A binder at this site must cover a largely helical surface rich in methionine, leucine and isoleucine, while accommodating the polar and charged side chains among them. The target is a DUF4359 domain-containing protein from Edaphocola, possibly a single domain of it, and the binder is a nanobody. All structures and outcomes are computed, so every effect on binding is a prediction.

Target: MKKWFAFLIIFILTGLTMWLTNPGQDKHEKAVAKAITEALSEEKVRLTEAGSLPPMLKELNEDMLDMMISPLVNQSVTREDYVVYSLTRLKLGAEDHRVGIGLFGKVFIAPQLKTTIKDNIQQYLK

Starting nanobody: QVQLQESGGGLVQAGGSLRLSCKASGITLSNYLMTWYRQAPGKERELVALIASNGAPKTVDSVKGRFTISRDNVQNTVYLEMNNLKPEDTAVYYCNAINIPGGLNYWGQGTQVTVSS

Predicted starting complex, target first:
């Protein structure tokens, strides 16, 4: 009986901690923006090292990449609140996609987002 | 059916001005990065200017101070104001709408700009 109370108390404290640390909209936006910016930078490096960087991309620097991403992310990211955790939804055109989860103060972005961004860049360059 | 239609090109004397327009149908431009590219005969297509979805503009150094990009979300149109035109600005100018996260990319057919000396 005393051990059962200890499990109940731990369960309640865990739930309270999750509620207090549930990431807000700003953290969800920043996590998505970071993931997309990393994907773009990684692809630009890959193309540069392969000698394949098209002339039309040469003048894109980190400031221009941020201009490309931050406004779209700020308009497109929705935090879906589930009290003790939250989901990251990203509106891509007419479709709305789950791309991450907020838990214990952090937002975890699905690796598939980076893959999708890199594929989209490749299609753009063809 | 998404369509970007450029207009406003033509023949102009060096030092003159033109205003290019890119009107979109089938999409809402506020969701896109809008860019102008140009392609001179025998050359690769090159970036000229871009304008972010929030309206922040950027131009390449070779046209800085002469070209201005702007957008009108009510008219669903992007503009390229070209001043002090030079013969080296002669090219076909293309409008592009892109949303990289969405995998969405649309091009216009282009408008010819010819600058005579």
């Amino acid at each position: 009986m005393k051990k059962w109370f200890a499990f109940l108390i731990i369960f309640i404290l865990t739930g309270l901690t999750m509620w207090l640390t549930n990431p807000g909209q700003d953290k969800h936006e920043k996590a998505v923006a970071k993931a997309i910016t990393e994907a773009l930078s990684e692809e630009k490096v890959r193309l540069t090292e392969a000698g394949s960087l098209p002339p039309m991309l040469k003048e894109l620097n980190e400031d221009m990449l941020d201009m490309m991403i931050s406004p779209l992310v700020n308009q497109s990211v929705t935090r879906e609140d589930y009290v003790v955790y939250s989901l990251t939804r990203l509106k891509l055109g007419a479709e709305d996609h789950r791309v991450g989860i907020g838990l214990f103060g952090k937002v975890f972005i699905a690796p598939q987002l980076k893959t999708t961004i890199k594929d989209n860049i490749q299609q753009y360059l063809k | 059916q998404v369509q970007l239609q450029e207009s406003g090109g033509g023949l102009v004397q060096a030092g003159g001005s033109l205003r290019l327009s890119c009107k979109a149908s089938g999409i809402t431009l506020s969701n896109y990065l809008m860019t102008w590219y140009r392609q001179a005969p025998g050359k690769e297509r090159e970036l000229v200017a871009l304008i972010a979805s929030n309206g922040a503009p950027k131009t390449v150094d070779s046209v800085k101070g002469r070209f201005t990009i702007s957008r009108d979300n009510v008219q669903n149109t992007v503009y390229l104001e070209m001043n002090n035109l030079k013969p080296e600005d002669t090219a076909v100018y293309y409008c592009n709408a892109i949303n990289i996260p969405g995998g969405l990319n649309y091009w216009g057919q282009g408008t010819q700009v010819t600058v005579s000396s």

Numbering is sequential along each chain. Each variant is built on and compared with the reference, the best design so far. Replacements are always in the binder.

## Variant 1

S53Q, I100L and N105Y alter CDR2 and CDR3. S53 grazes target P71, L72 and Q75; I100 touches target L40 and hydrogen-bonds through its backbone to target N120; N105 meets target Y124. The set is predicted to impair binding and is dropped. No reliable complex emerges to explain why.

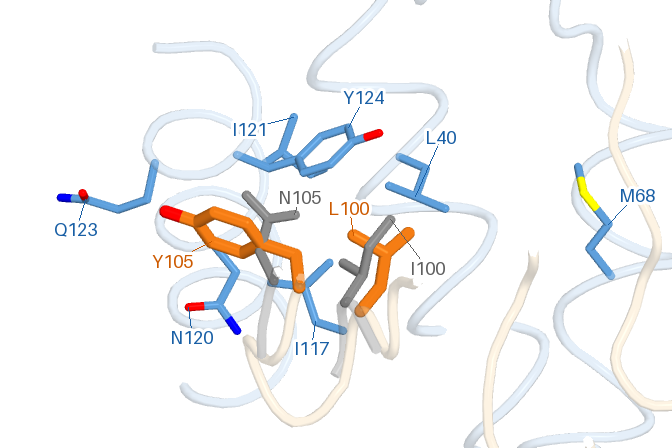
I100L and N105Y near target L40, N120 and Y124, with old side chains gray, new ones orange and target residues blue. The close-ups each come from a single predicted structure, whose polar contacts are dashed; some don't hold up in repeat predictions, and the text doesn't count them.

## Variant 2

S53I, N54W and P57L all fall in CDR2, where S53 skims target P71, L72 and Q75, N54 rests on P71, and P57 brushes target M67. The calculation disfavors them, and the reference stands. The pose is uncertain, though the added bulk may crowd the loop.

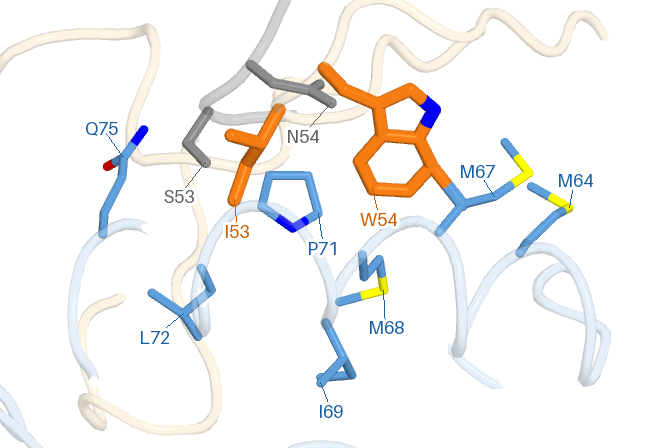
N54W and S53I beside target M67, P71, L72 and Q75.

## Variant 3

L33V shortens a CDR1 contact with target M68, S53P replaces the lightly engaged serine, and P101L changes a contact with target I36 and I117. This combination is predicted to improve binding and becomes the reference.

V33 keeps M68, and P53 meets target L72. L101 reaches target L72 and L92, and its backbone, now with the NH that proline lacks, bonds to target N120. Better nonpolar coverage may outweigh the loss of hydrogen bonds from binder Y37 and N96 to target Y124.

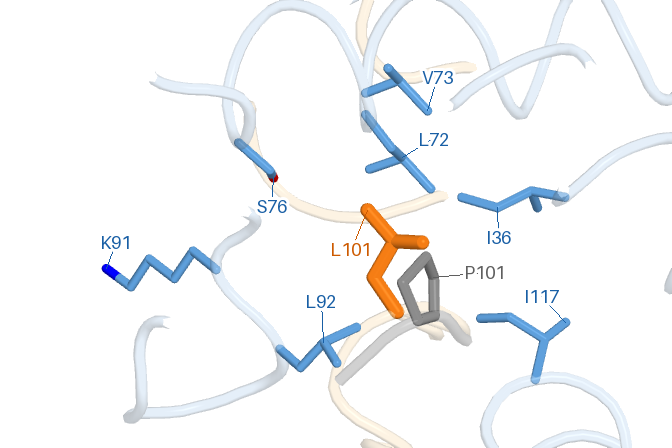
P101L among target I36, L72, L92 and I117.

## Variant 4

P53V and I98R replace residues lying against target L72 and M56, respectively. The calculation favors the pair, and both carry forward. V53 spans target P71, L72 and Q75, R98 lies along target Y124, and binder N31 gains a hydrogen bond to Q75. These gains apparently offset the approach of binder E46 to the like-charged target E59.

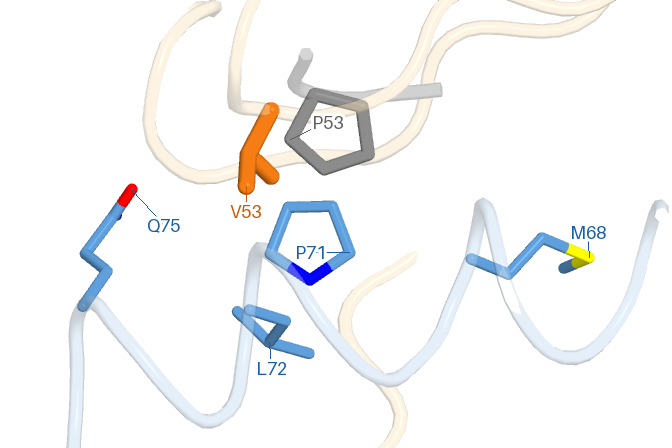
P53V against target P71, L72 and Q75.

## Variant 5

I100R and L101Q alter the CDR3 tip. I100 touches target I117 and Y124, L101 touches target L72, L90 and L92, and both backbones bond to target N120. Binding is predicted to weaken sharply, so neither is kept. No dependable pose results; burying charged and polar groups in a nonpolar pocket is a plausible cost.

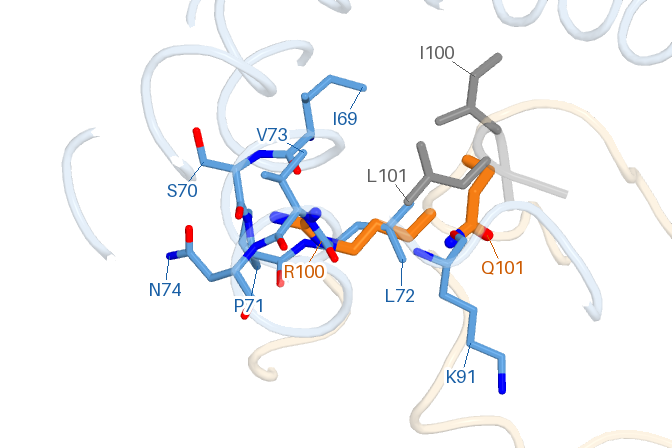
L101Q and I100R, overlaid on the reference pose, near target L72, V73 and K91.

## Variant 6

V53I enlarges the residue covering target P71, L72 and Q75, while G103S adds a side chain at the edge of target N120 and Q123. The pair is strongly disfavored by the calculation and discarded. Position 53 may have little spare room, but without a credible complex the serine cannot be excluded as the cause.

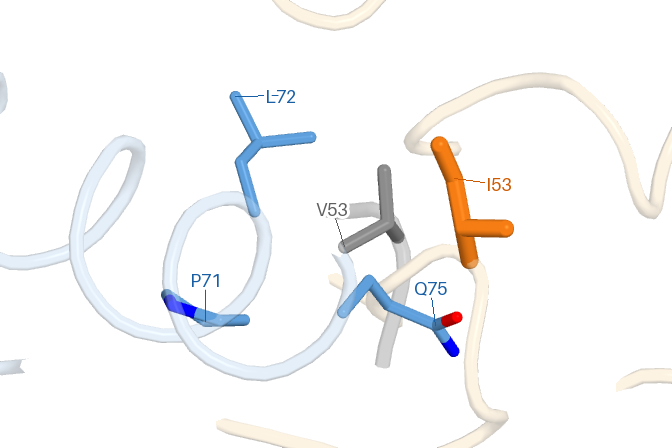
V53I beside target P71, L72 and Q75.

## Variant 7

N99H replaces a contact with target L72, and G102Q and G103Q replace glycines that skim target G93, N120 and Q123. The three are predicted to impair binding severely and are set aside. The pose shifts: H99 keeps L72 and makes a backbone bond to target Y124, Q103 meets G93 and Y124, and binder L47 loses its bond to target E59. The contacts do not single out a cause.

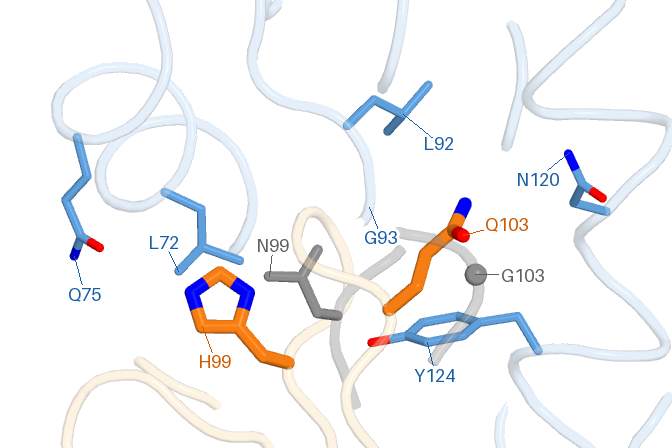
N99H and G103Q near target L72, G93 and Y124.

## Variant 8

L50Y, R98G and G103K replace residues that respectively touch target M64 and M68, rest on Y124, and graze N120 and Q123. A large loss of binding is predicted, leaving the reference unchanged. The binder finds no convincing placement; crowding the methionines or uncovering Y124 could contribute.

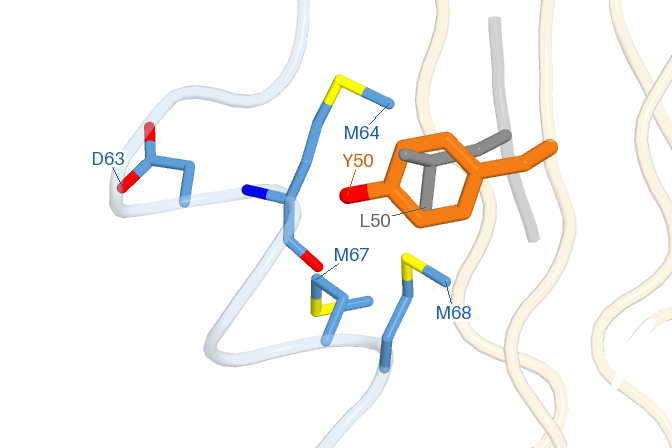
L50Y beside target M64, M67 and M68.

## Variant 9

K58I changes the CDR2 residue against target M64 and M67, and R98Y the one against target Y124. Together they are predicted to strengthen binding, giving a new reference.

I58 keeps both methionines without placing a charge beside them. Y98 retains Y124 and hydrogen-bonds to the backbone of target N120. Binder Y37 regains its bond to Y124, and binder E46 no longer sits close to target E59. Either replacement could account for the gain.

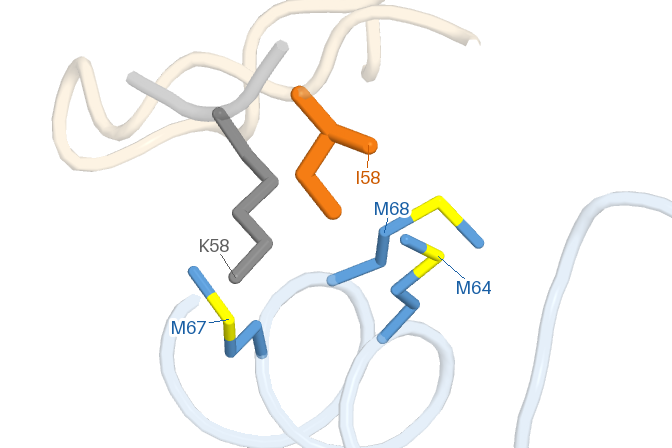
K58I against target M64, M67 and M68.

## Variant 10

Y98R and N105M replace residues that flank target Y124, with Y98 also bonded to target N120. The calculation disfavors this variant, which is not retained. R98 turns toward target M56 and L125 and bonds to the backbone of target Y124 and K126, while M105 meets K126. Binder hydrogen bonds from Y37 to Y124 and from S30 and N31 to target Q75 disappear, suggesting a poor exchange.

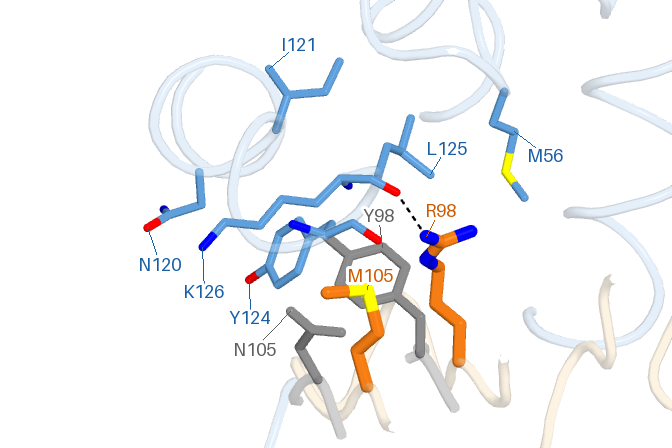
Y98R and N105M near target M56, Y124, L125 and K126.

## Variant 11

N54D changes a contact with target P71, P57T a residue without a steady partner, and G103Q one that brushes target N120. Predicted binding is essentially unchanged, so the reference stays. D54 keeps P71, while Q103 leans on N120 and bonds to target Q123. Lost contacts with target Q75 may cancel these gains.

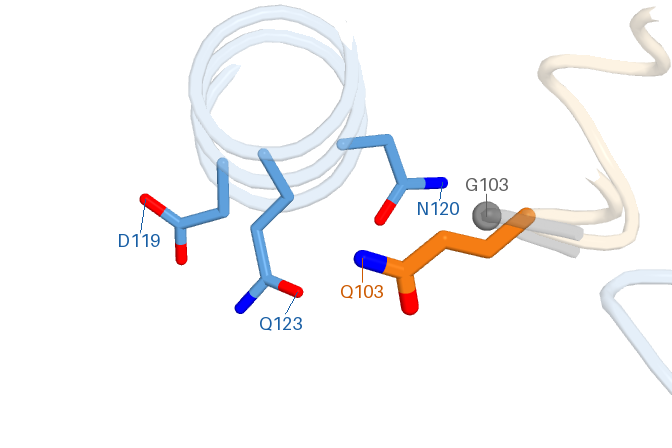
G103Q beside target D119, N120 and Q123.

## Variant 12

Y98R, N99H and G103Q alter CDR3, where Y98 engages target N120 and Y124, N99 touches target L72, and G103 skims N120. The calculation strongly disfavors them, and none is adopted. R98 keeps Y124 but lacks the N120 bond, H99 stays on L72, and Q103 hardly engages. Bonds to target Q75 and from binder N96 to Y124 also vanish, which may explain the decline.

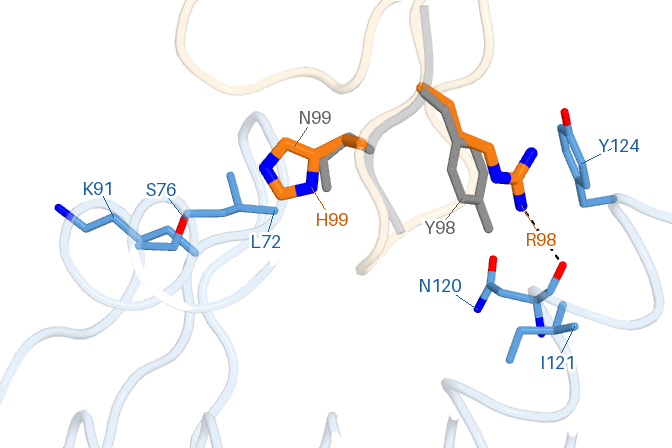
Y98R and N99H near target L72, N120 and Y124.

## Variant 13

Y98R and N99H appear alone, replacing the same contacts with target N120, Y124 and L72. They are predicted to weaken binding greatly and are rejected. No trustworthy pose is found, but the loss evidently does not require G103Q.

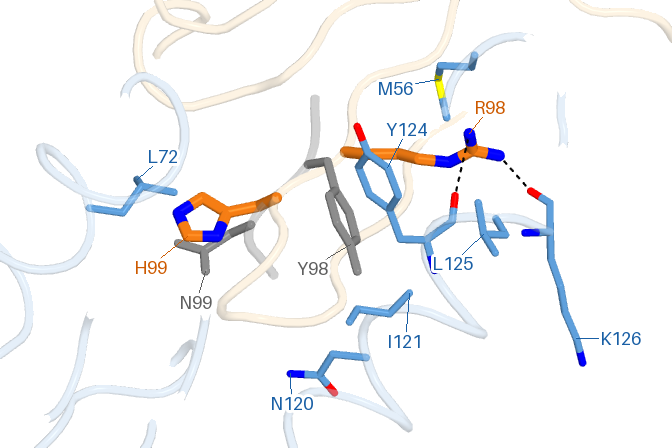
Y98R and N99H with target L72, N120, Y124 and K126.

## Variant 14

N54D, N99H and N105M replace asparagines touching target P71, L72 and Y124, respectively. Binding is predicted to be heavily impaired, and the reference holds. The complex is too uncertain to interpret. N99H is common to several large losses, suggesting that its ring fits poorly, although it is never tested alone.

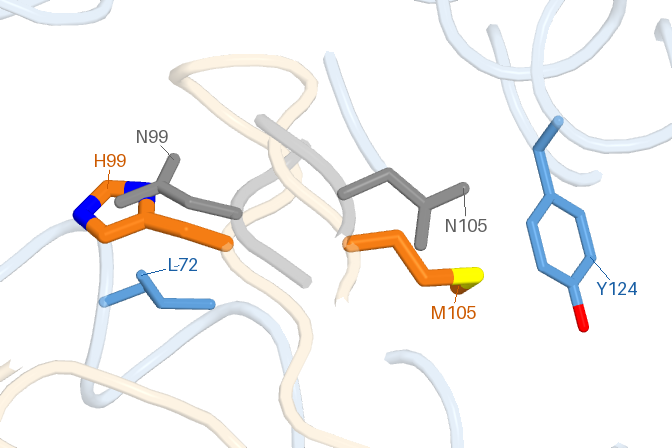
N105M and N99H near target L72 and Y124.

## Variant 15

N54K changes the contact with target P71, and L101I reshapes the side chain against target L72, L90 and L92. The pair is disfavored by the calculation and left behind. K54 keeps P71, while I101 gains target I36 and V73 but loses L92. Binder V53 leaves target Q75 and binder N99 leaves L72, so the altered branching or new charge may disturb neighboring contacts.

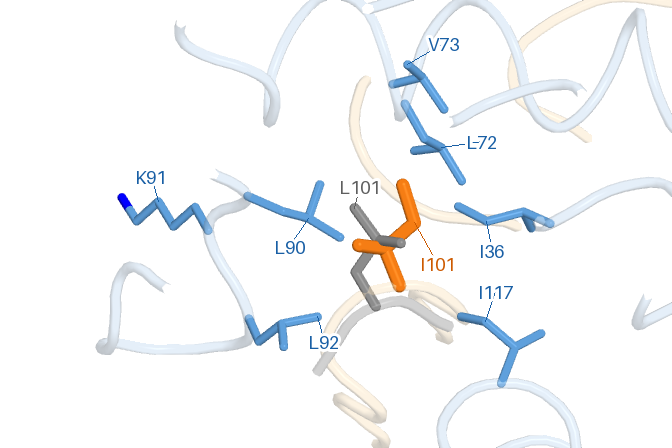
L101I among target I36, L72, V73, L90 and L92.

## Variant 16

V33T, G102Q and G103Q replace lightly engaged residues: V33 near target M68, G102 near target L92, G93 and N120, and G103 near N120. The set is predicted to improve binding and carries forward.

T33 settles against M68, Q103 contacts N120 and bonds to its backbone, and Q102 remains peripheral. Binder L101 trades its N120 bond for a backbone pairing with target G93, which may help anchor the loop. Both glutamines also occur in variant 7, so their effect appears to depend on the accompanying residues.

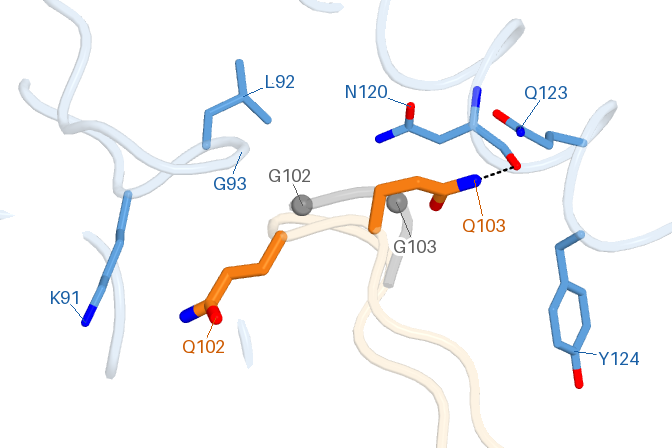
G103Q and G102Q near target K91, G93 and N120.

## What the target favors

Variant 16 is the best design overall, with a confidently modeled interface and predicted binding far stronger than at the start. It carries L33T, S53V, K58I, I98Y, P101L, G102Q and G103Q.

Final nanobody: QVQLQESGGGLVQAGGSLRLSCKASGITLSNYTMTWYRQAPGKERELVALIAVNGAPITVDSVKGRFTISRDNVQNTVYLEMNNLKPEDTAVYYCNAYNILQQLNYWGQGTQVTVSS

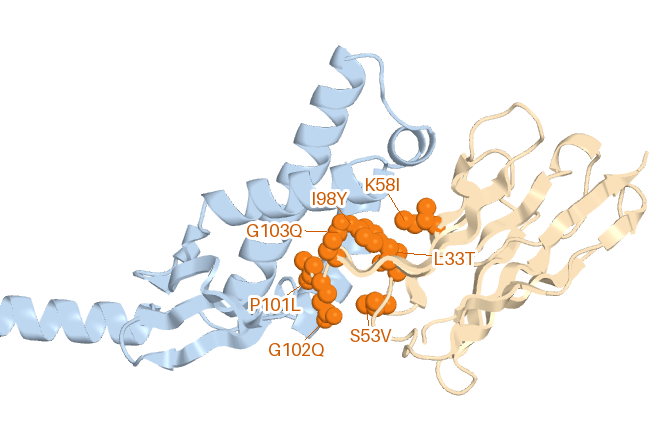
The final complex, with the target pale blue, the binder pale orange and side chains that differ from the start as orange spheres.

The predictions favor aliphatic side chains over the target's nonpolar patches. Binder L47, L50 and I58, helped by the compact T33, cover target M56, L60, M64, M67 and M68. Binder V53 fits target P71, L72 and Q75, while binder I100 meets target L40 and I121, and binder L101 meets target L72, L90 and L92.

Around target N120 and Y124, the models favor neutral hydrogen-bonding groups. Binder Y37 and N96 bond to Y124, Y98 and Q103 bond to the N120 backbone, and N105 rests against Y124.

The calculations argue against polar or charged residues at binder positions 100 and 101, histidine at 99, exchanging Y98 for arginine, and side chains larger than valine at 53. Because every variant combines replacements, these single-position preferences remain inferences.